The target is the nucleoid-associated protein HNQ40_000283 from Phycisphaeraceae, or possibly one domain of it.

Target sequence: MFDQMKNLKQLAGLMGNAGEIKAKFEAMQAELENKTAEADAGAGAVRVTVNGHLRVVGVHIDPAMTTALVGSGTEADKGMVEELIASATNAAMAKAQLMIKDEMASVTGGLNLPGMDQLMGG

Starting nanobody, numbered sequentially along its chain: QVQLVESGGGLVQAGGSLRLSCAASGSSVSTYIMGWYRQAPGKQRDFLAVIKSDGGTGYADSVKGRFTISRDNAKNTAYLQMNSLKVEDTAVYYCAAFLVRLGSPDYWGQGTQVTVSS

Here is the predicted structure of the unmutated complex.
């Protein structure tokens, strides 16, 4: 009797909390649009900003540095700046992915599901 | 893994000269682009000069003709010769090393103070 009632309570808790988990996840997704991560490459020559939806929301190119790197404007020199843009973008994307992961961990850690402490080991 | 240490900063009178050194350790920097930067209190860090691995150089307009970047790969060191110093050159000076390669980290020194008195 008690074991069956405990199992039913756990199942009912999970089913009820599915709606709460969905609501918290939707709120998190809305907030992530306004959270940003930023990275630079080439000792500040290029800086890229990415939001929590993995959209690039800003690119800053230092004009003095990039002019100095481009020099006479050879294809190789222009390729340097293009590589720096790619590098900063990838680094900003990686930071944004970690930011999203941390936000998801915070959401799941904030849920008070029946039996969650026992499942998480403590 | 590259570690950079700047030296040669100090107090100098306007119109004077200083030579900054950026000694690299841990790995050779001969294939790296080396740069000099500065940051005055309350201001953003400014680019000054860059020297590429092939020896090509570039300068910010604010220091063209007064500052010269060079490197000595045998000593694993980059230099900034600063002539005709002005009070507005007062700042902490930083050296950096970087590659134009996806995923490569930038390396920065700790900085060295340069103070130009009138």
């Amino acid at each position: 009797m008690f074991d069956q009632m405990k199992n039913l309570k756990q199942l009912a808790g999970l089913m009820g909390n599915a709606g709460e988990i969905k609501a918290k996840f939707e709120a998190m997704q809305a907030e992530l649009e306004n959270k940003t991560a930023e990275a630079d490459a080439g000792a500040g020559a290029v800086r890229v900003t990415v939001n929590g939806h993995l959209r690039v929301v800003g690119v800053h190119i230092d004009p003095a540095m990039t002019t100095a790197l481009v020099g006479s404007g050879t294809e190789a020199d222009k390729g340097m700046v293009e590589e720096l843009i790619a590098s900063a973008t990838n680094a900003a994307m990686a930071k944004a992915q970690l930011m999203i992961k941390d936000e998801m961990a915070s959401v799941t850690g904030g849920l008070n599901l029946p039996g969650m402490d026992q499942l998480m080991g403590g | 893994q590259v570690q950079l240490v700047e030296s040669g900063g100090g107090l100098v009178q306007a119109g004077g000269s200083l030579r900054l050194s950026c000694a690299a350790s841990g790995s050779s920097v001969s294939t790296y682009i080396m740069g000099w930067y500065r940051q005055a209190p309350g201001k953003q860090r400014d680019f000054l000069a860059v020297i590429k691995s092939d020896g090509g150089t570039g300068y910010a307009d604010s220091v063209k003709g007064r500052f010269t970047i060079s490197r000595d790969n045998a000593k694993n060191t980059a230099y900034l010769q600063m002539n005709s110093l002005k009070v507005e050159d007062t700042a902490v000076y930083y050296c950096a090393a970087f590659l134009v390669r996806l995923g490569s980290p930038d390396y920065w020194g700790q900085g060295t103070q340069v103070t130009v008195s009138s």

All structures and binding outcomes here are computed predictions, and none has been measured.

Problem, round 1. What do Phe98Leu, Gly103Ser and Asp106Ile in the binder's CDR3 do together?

Solution. Computed binding falls sharply, so the starting design remains the incumbent. Phe98 packs against the target's Gly42, Ala43 and Met65, whereas leucine reaches only Gly42. Ile106 removes a negative charge near target Asp40 but cannot make aspartate's hydrogen bond to the Ala43 backbone. Ser103 stays peripheral. Either loss could matter.

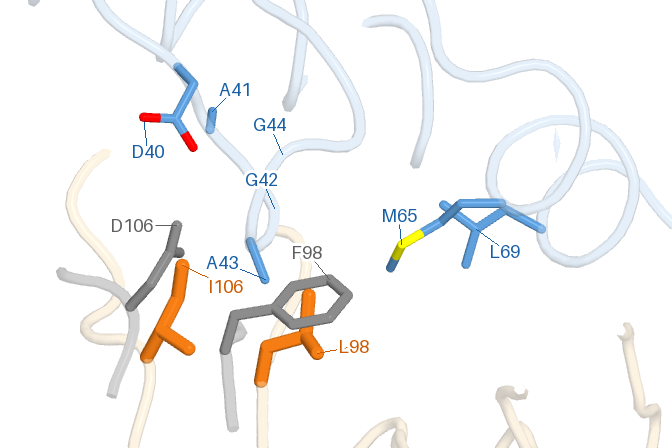
Asp106Ile and Phe98Leu near target Asp40, Gly42, Ala43 and Met65, with old side chains gray, new ones orange and target residues blue. The close-ups each come from a single predicted structure, whose polar contacts are dashed; a bond that most other predictions lack is treated as absent in the text.

Problem, round 2. How does Leu102Pro in CDR3 fare?

Solution. Computed binding holds steady, and the incumbent stays. Leucine rests on the target's helical Ala86 and Ser87, while proline merely grazes Glu83 and Ser87. Leucine's packing apparently contributes little here.

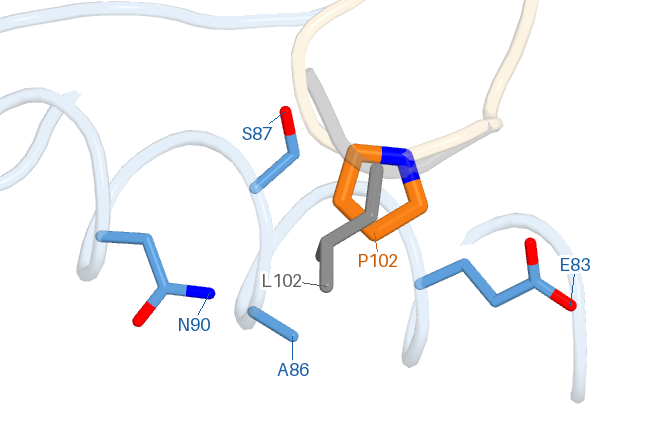
Leu102Pro beside target Glu83, Ala86 and Ser87.

Problem, round 3. What follows from Tyr59Trp in CDR2?

Solution. There is no real change in computed binding, and the mutation is dropped. Both rings only brush target Ala68, so the larger one gains nothing.

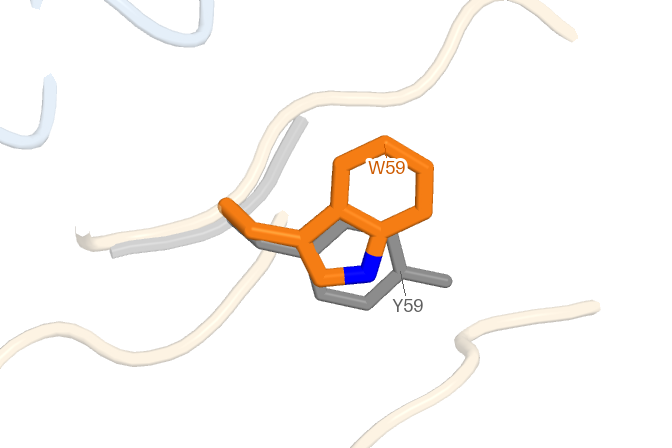
Tyr59Trp, with no target residue near enough to draw.

Problem, round 4. What about Gly58Asp, also in CDR2?

Solution. Computed binding goes far down, leaving the incumbent in place. Glycine lies at the edge of target Ala68, and the variant cannot be placed reliably. A charged side chain may crowd this nonpolar spot, or the loop may need glycine's flexibility.

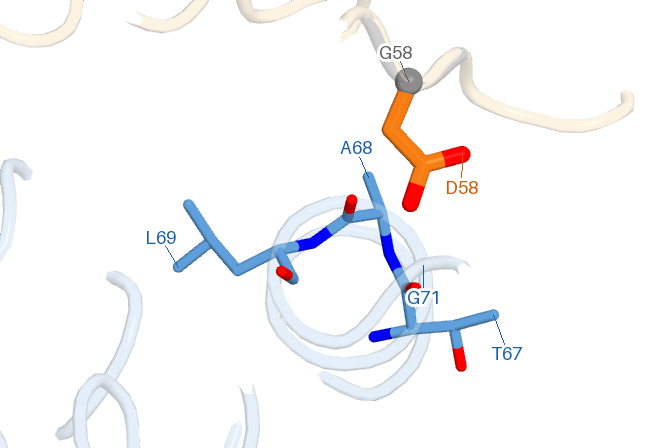
Gly58Asp laid onto the earlier pose, near target Ala68 and Leu69.

Problem, round 5. What does Phe98Tyr do in CDR3?

Solution. Computed binding goes up, and this variant becomes the incumbent. The ring keeps the target's Gly42 and Ala43 and exchanges Met65 for Leu84. Tyrosine's extra reach plausibly helps it bridge the target's loop and helix. The gain comes despite binder Asp54 now lying near the like-charged target Asp77.

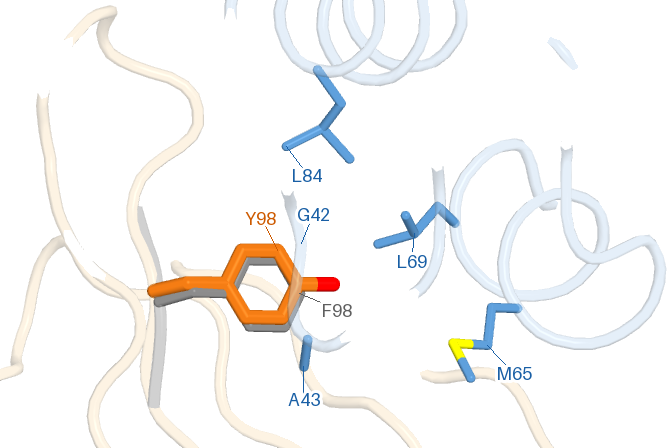
Phe98Tyr among target Gly42, Ala43, Met65 and Leu84.

Problem, round 6. Val50Leu in CDR2 joins Leu102Asn, Gly103Leu and Asp106Asn in CDR3. What happens?

Solution. Computed binding rises, and all four mutations carry forward. Leu50 covers target Ala68 and Leu69, as valine did. Asn102 trades packing on target Ser87 for hydrogen bonds, one through backbone to Glu83 and another to Asn90. Where glycine hardly made contact, Leu103 packs against target Asn90 and Ala91 and forms a backbone hydrogen bond with Ser87. Asn106 keeps the bond to the target's Ala43 backbone and replaces likely repulsion from Asp40 with a hydrogen bond. This round cannot apportion the credit.

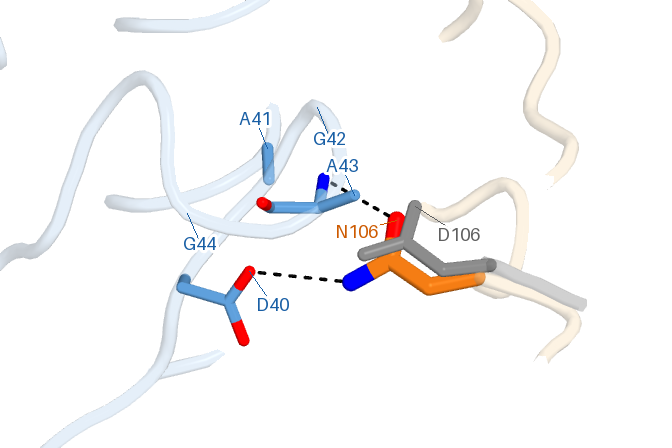
Asp106Asn beside target Asp40 and Ala43.

Problem, round 7. What is the effect of Ser104Ala in CDR3?

Solution. Computed binding is essentially unchanged, so the incumbent stands. Either residue just skims target Ser87, suggesting that the hydroxyl is dispensable.

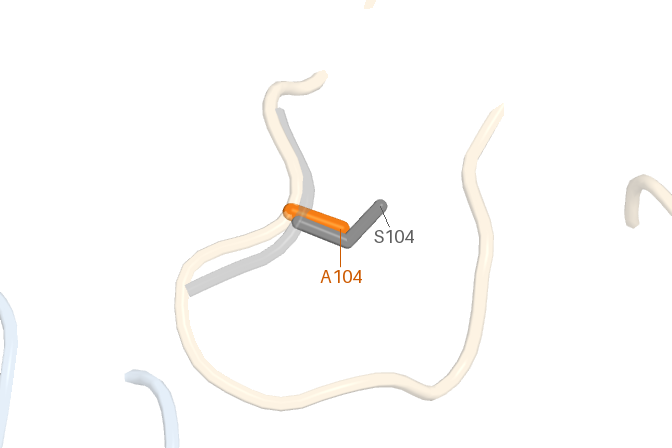
Ser104Ala, with no target residue within drawing range.

Problem, round 8. How do Lys52Arg and Tyr59Phe in CDR2 fare with Leu103Asp in CDR3?

Solution. Down goes computed binding, and the set is discarded. Arg52 preserves lysine's salt bridge to target Asp77 and its hydrogen bond to the Leu69 backbone, while Phe59 remains marginal. Asp103 loses the packing on target Asn90 and Ala91 and the bond to Ser87, and neighboring Asn102 loses its bond to Glu83. That makes Leu103Asp the likeliest cause, though it is not tested alone.

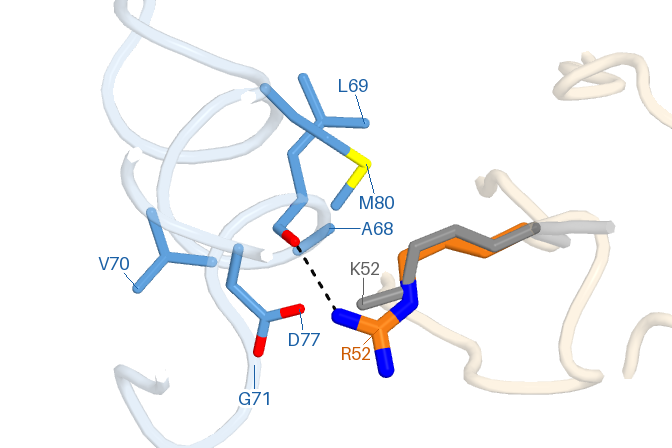
Lys52Arg near target Leu69, Asp77 and Met80.

Problem, round 9. What comes of Tyr59Val in CDR2 plus Tyr98Leu, Leu103Ile and Asn106Glu in CDR3?

Solution. Computed binding drops steeply, and the incumbent is kept. Val59 makes no lasting contact, and Leu98 gives up target Gly42. Ile103, although still hydrophobic, only grazes target Ser87, and binder Asn102 loses both hydrogen bonds. Glu106 bonds to the target backbone at Gly42 and Ala43 but no longer to Asp40. The damage may well be shared.

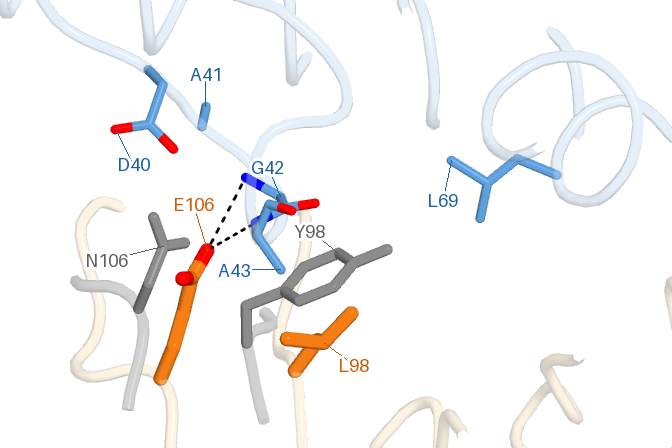
Asn106Glu and Tyr98Leu near target Asp40, Gly42 and Ala43.

Problem, round 10. Ile33Val and Met34Val in CDR1 accompany Ser104Ala in CDR3. Which way does the prediction go?

Solution. Computed binding goes up, making this the new incumbent. Val33 settles against target Leu69, which isoleucine only brushed in the previous incumbent, and binder Lys52 regains packing there too. Val34 has no persistent target contact, and Ala104 stays peripheral. Since Ser104Ala alone was neutral, the CDR1 pair probably helps, perhaps through a closer fit around Leu69.

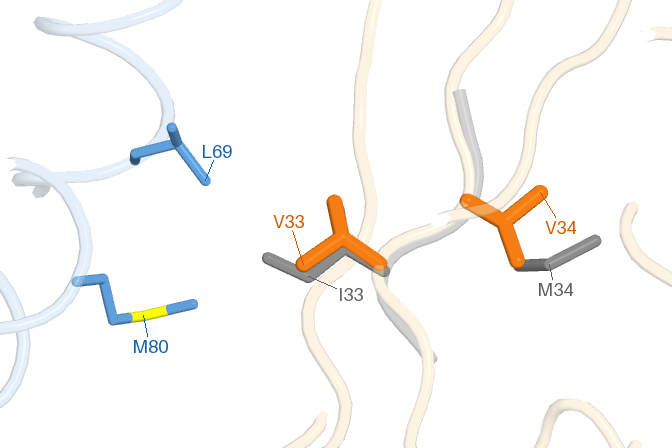
Ile33Val and Met34Val, with target Leu69 and Met80.

Problem, round 11. What does the reversion Asn102Leu do in CDR3?

Solution. Computed binding declines, so asparagine stays. Leucine keeps the backbone bond to target Glu83 and packs on Ala86, Ser87 and Asn90, but cannot hydrogen-bond to Asn90 through its side chain. The polar pairing seems worth more than the packing, consistent with leucine's dispensability in round 2.

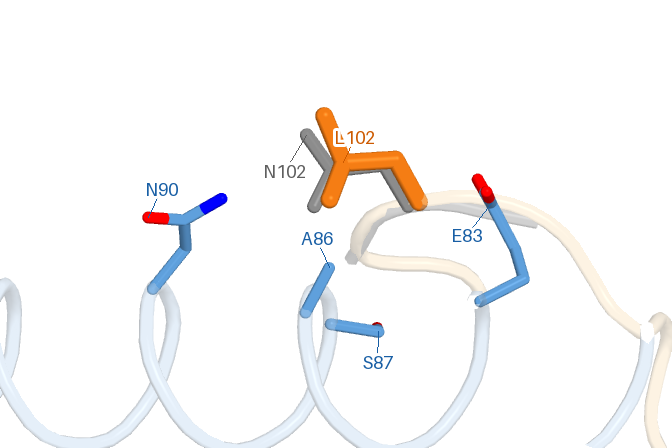
Asn102Leu beside target Glu83, Ser87 and Asn90.

Problem, round 12. How does Tyr59Asn in CDR2 fare with Ala96Lys and Asn102Ser in CDR3?

Solution. The result is a large fall in computed binding, and none is retained. Asn59 remains marginal, while Lys96 brings a long, charged side chain against target Ala43. The shorter Ser102 loses the bonds to target Glu83 and Asn90. Binder Arg101 gains a salt bridge to Glu83, but it and Leu103 lose their backbone bonds to Ser87, suggesting that CDR3 has shifted.

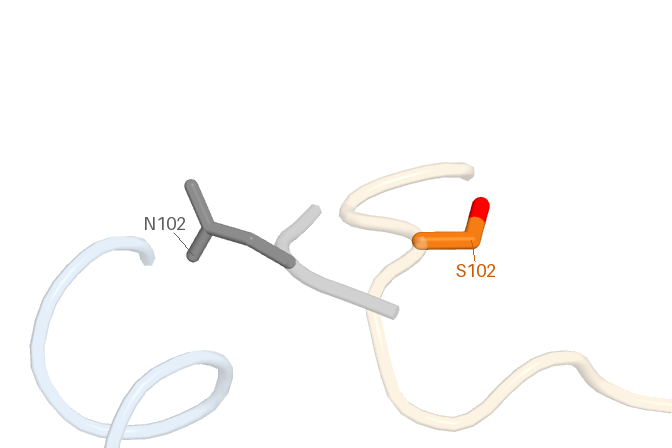
Asn102Ser, with the old binder laid onto the new pose and no target residue close enough to draw.

Problem, round 13. What do Tyr98Ile, Val100Phe and Ala104Thr do in CDR3?

Solution. Computed binding sinks far below that of the incumbent, which stays. Ile98 no longer reaches target Leu84. Phe100 keeps valine's contacts with target Met80 and Leu84 but loses Glu83, and Thr104 makes no stable contact. Binder Val33 and Lys52 also stop packing on target Leu69. Redistributing bulk may spoil the hydrophobic fit.

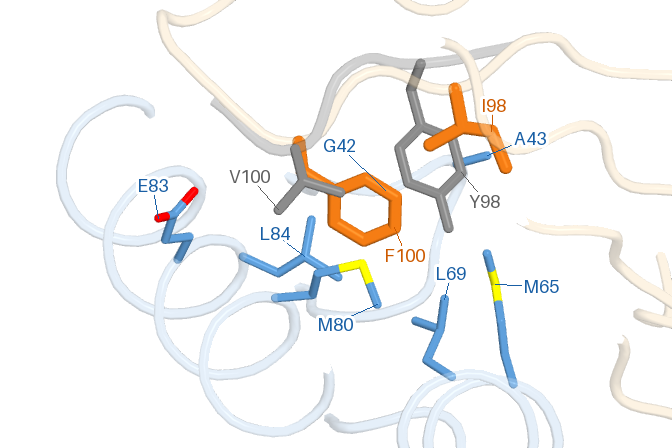
Val100Phe and Tyr98Ile among target Ala43, Met80, Glu83 and Leu84.

Problem, round 14. What is the effect of Val33Tyr in CDR1?

Solution. Computed binding goes down heavily, and valine is kept. Tyrosine contacts target Met80 as well as Leu69, but binder Lys52 loses Met80 and Tyr98 loses Leu84. Despite new contacts elsewhere, the large ring probably displaces useful neighbors.

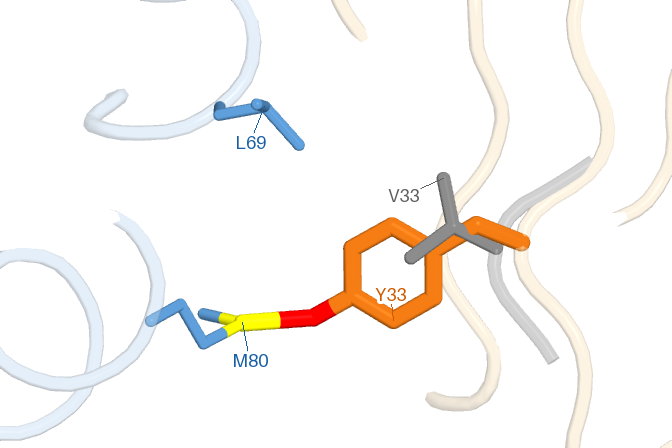
Val33Tyr against target Leu69 and Met80.

Problem, round 15. What happens with Asn106Arg in CDR3?

Solution. Computed binding plunges, and the incumbent holds. Arginine forms a salt bridge with target Asp40 but loses the hydrogen bond to the Ala43 backbone, while binder Asn102 loses its bond to Glu83. A short amide that reaches both partners appears to matter more than opposite charge.

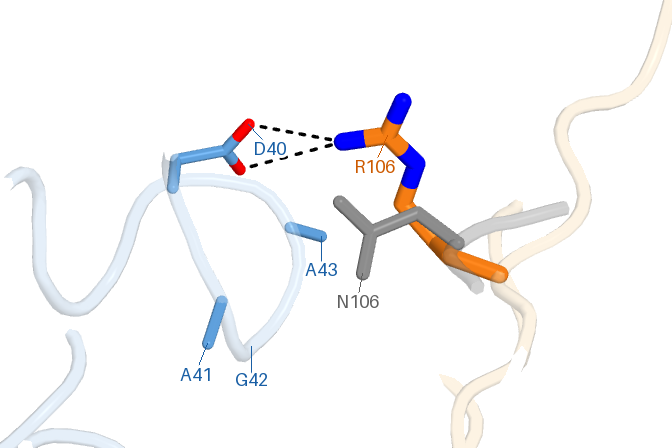
Asn106Arg beside target Asp40 and Ala43.

Problem, round 16. What follows from Leu50Met in CDR2 with Ala96Ile and Tyr98Asn in CDR3?

Solution. Computed binding goes down by a wide margin, and the set is rejected. In the incumbent, Leu50 covers target Ala68 and Leu69, Ala96 skims Ala43, and Tyr98 spans Gly42, Ala43 and Leu84. The variant has no dependable pose, so contacts cannot explain the result, though losing the aromatic ring is a reasonable suspect.

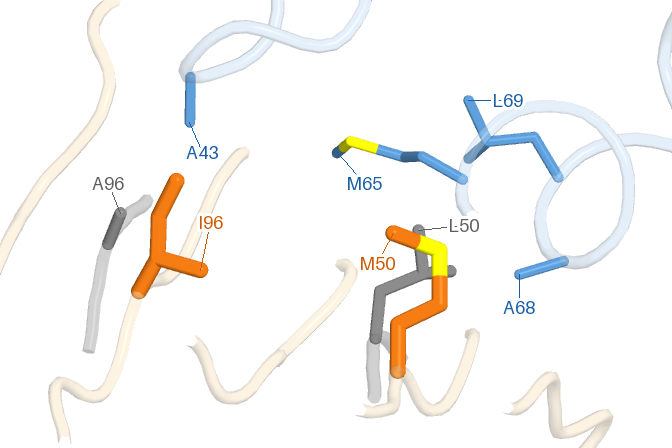
Leu50Met and Ala96Ile near target Ala43, Ala68 and Leu69.

The best design is the incumbent from round 10, with computed binding far above the start and a confidently predicted interface. It carries Ile33Val, Met34Val, Val50Leu, Phe98Tyr, Leu102Asn, Gly103Leu, Ser104Ala and Asp106Asn.

Final sequence: QVQLVESGGGLVQAGGSLRLSCAASGSSVSTYVVGWYRQAPGKQRDFLALIKSDGGTGYADSVKGRFTISRDNAKNTAYLQMNSLKVEDTAVYYCAAYLVRNLAPNYWGQGTQVTVSS

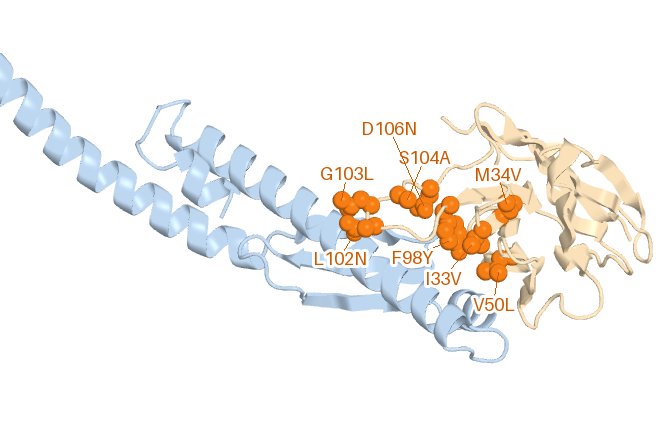
The final complex, with the target pale blue, the binder pale orange and side chains that differ from the start as orange spheres.

The predictions favor a binder that covers the target's nonpolar patch without crowding it. Binder Val33 and Leu50 meet target Leu69, framework Tyr37, Phe47 and Trp108 cover the surface from Ala43 to Met65 and Ala68, and compact Val100 rests on Met80 and Leu84. Position 98 does best with tyrosine, bridging target Gly42 and Ala43 to Leu84.

Around that patch, they favor well-placed polar groups: binder Lys52 against target Asp77, Asn106 bonding to Asp40 and the Ala43 backbone, and Asn102 bonding to Asn90. Binder Leu103 adds packing on the same helix, which residues 101 to 103 hold through backbone hydrogen bonds.

The predictions disfavor a bulky ring at binder position 33, aspartate at 58, leucine in place of Asn102 and arginine at 106. Nonaromatic residues at 98 and larger ones at 96 also look unpromising, though they appear only alongside other mutations. Tryptophan at 59 and alanine at 104 make little predicted difference.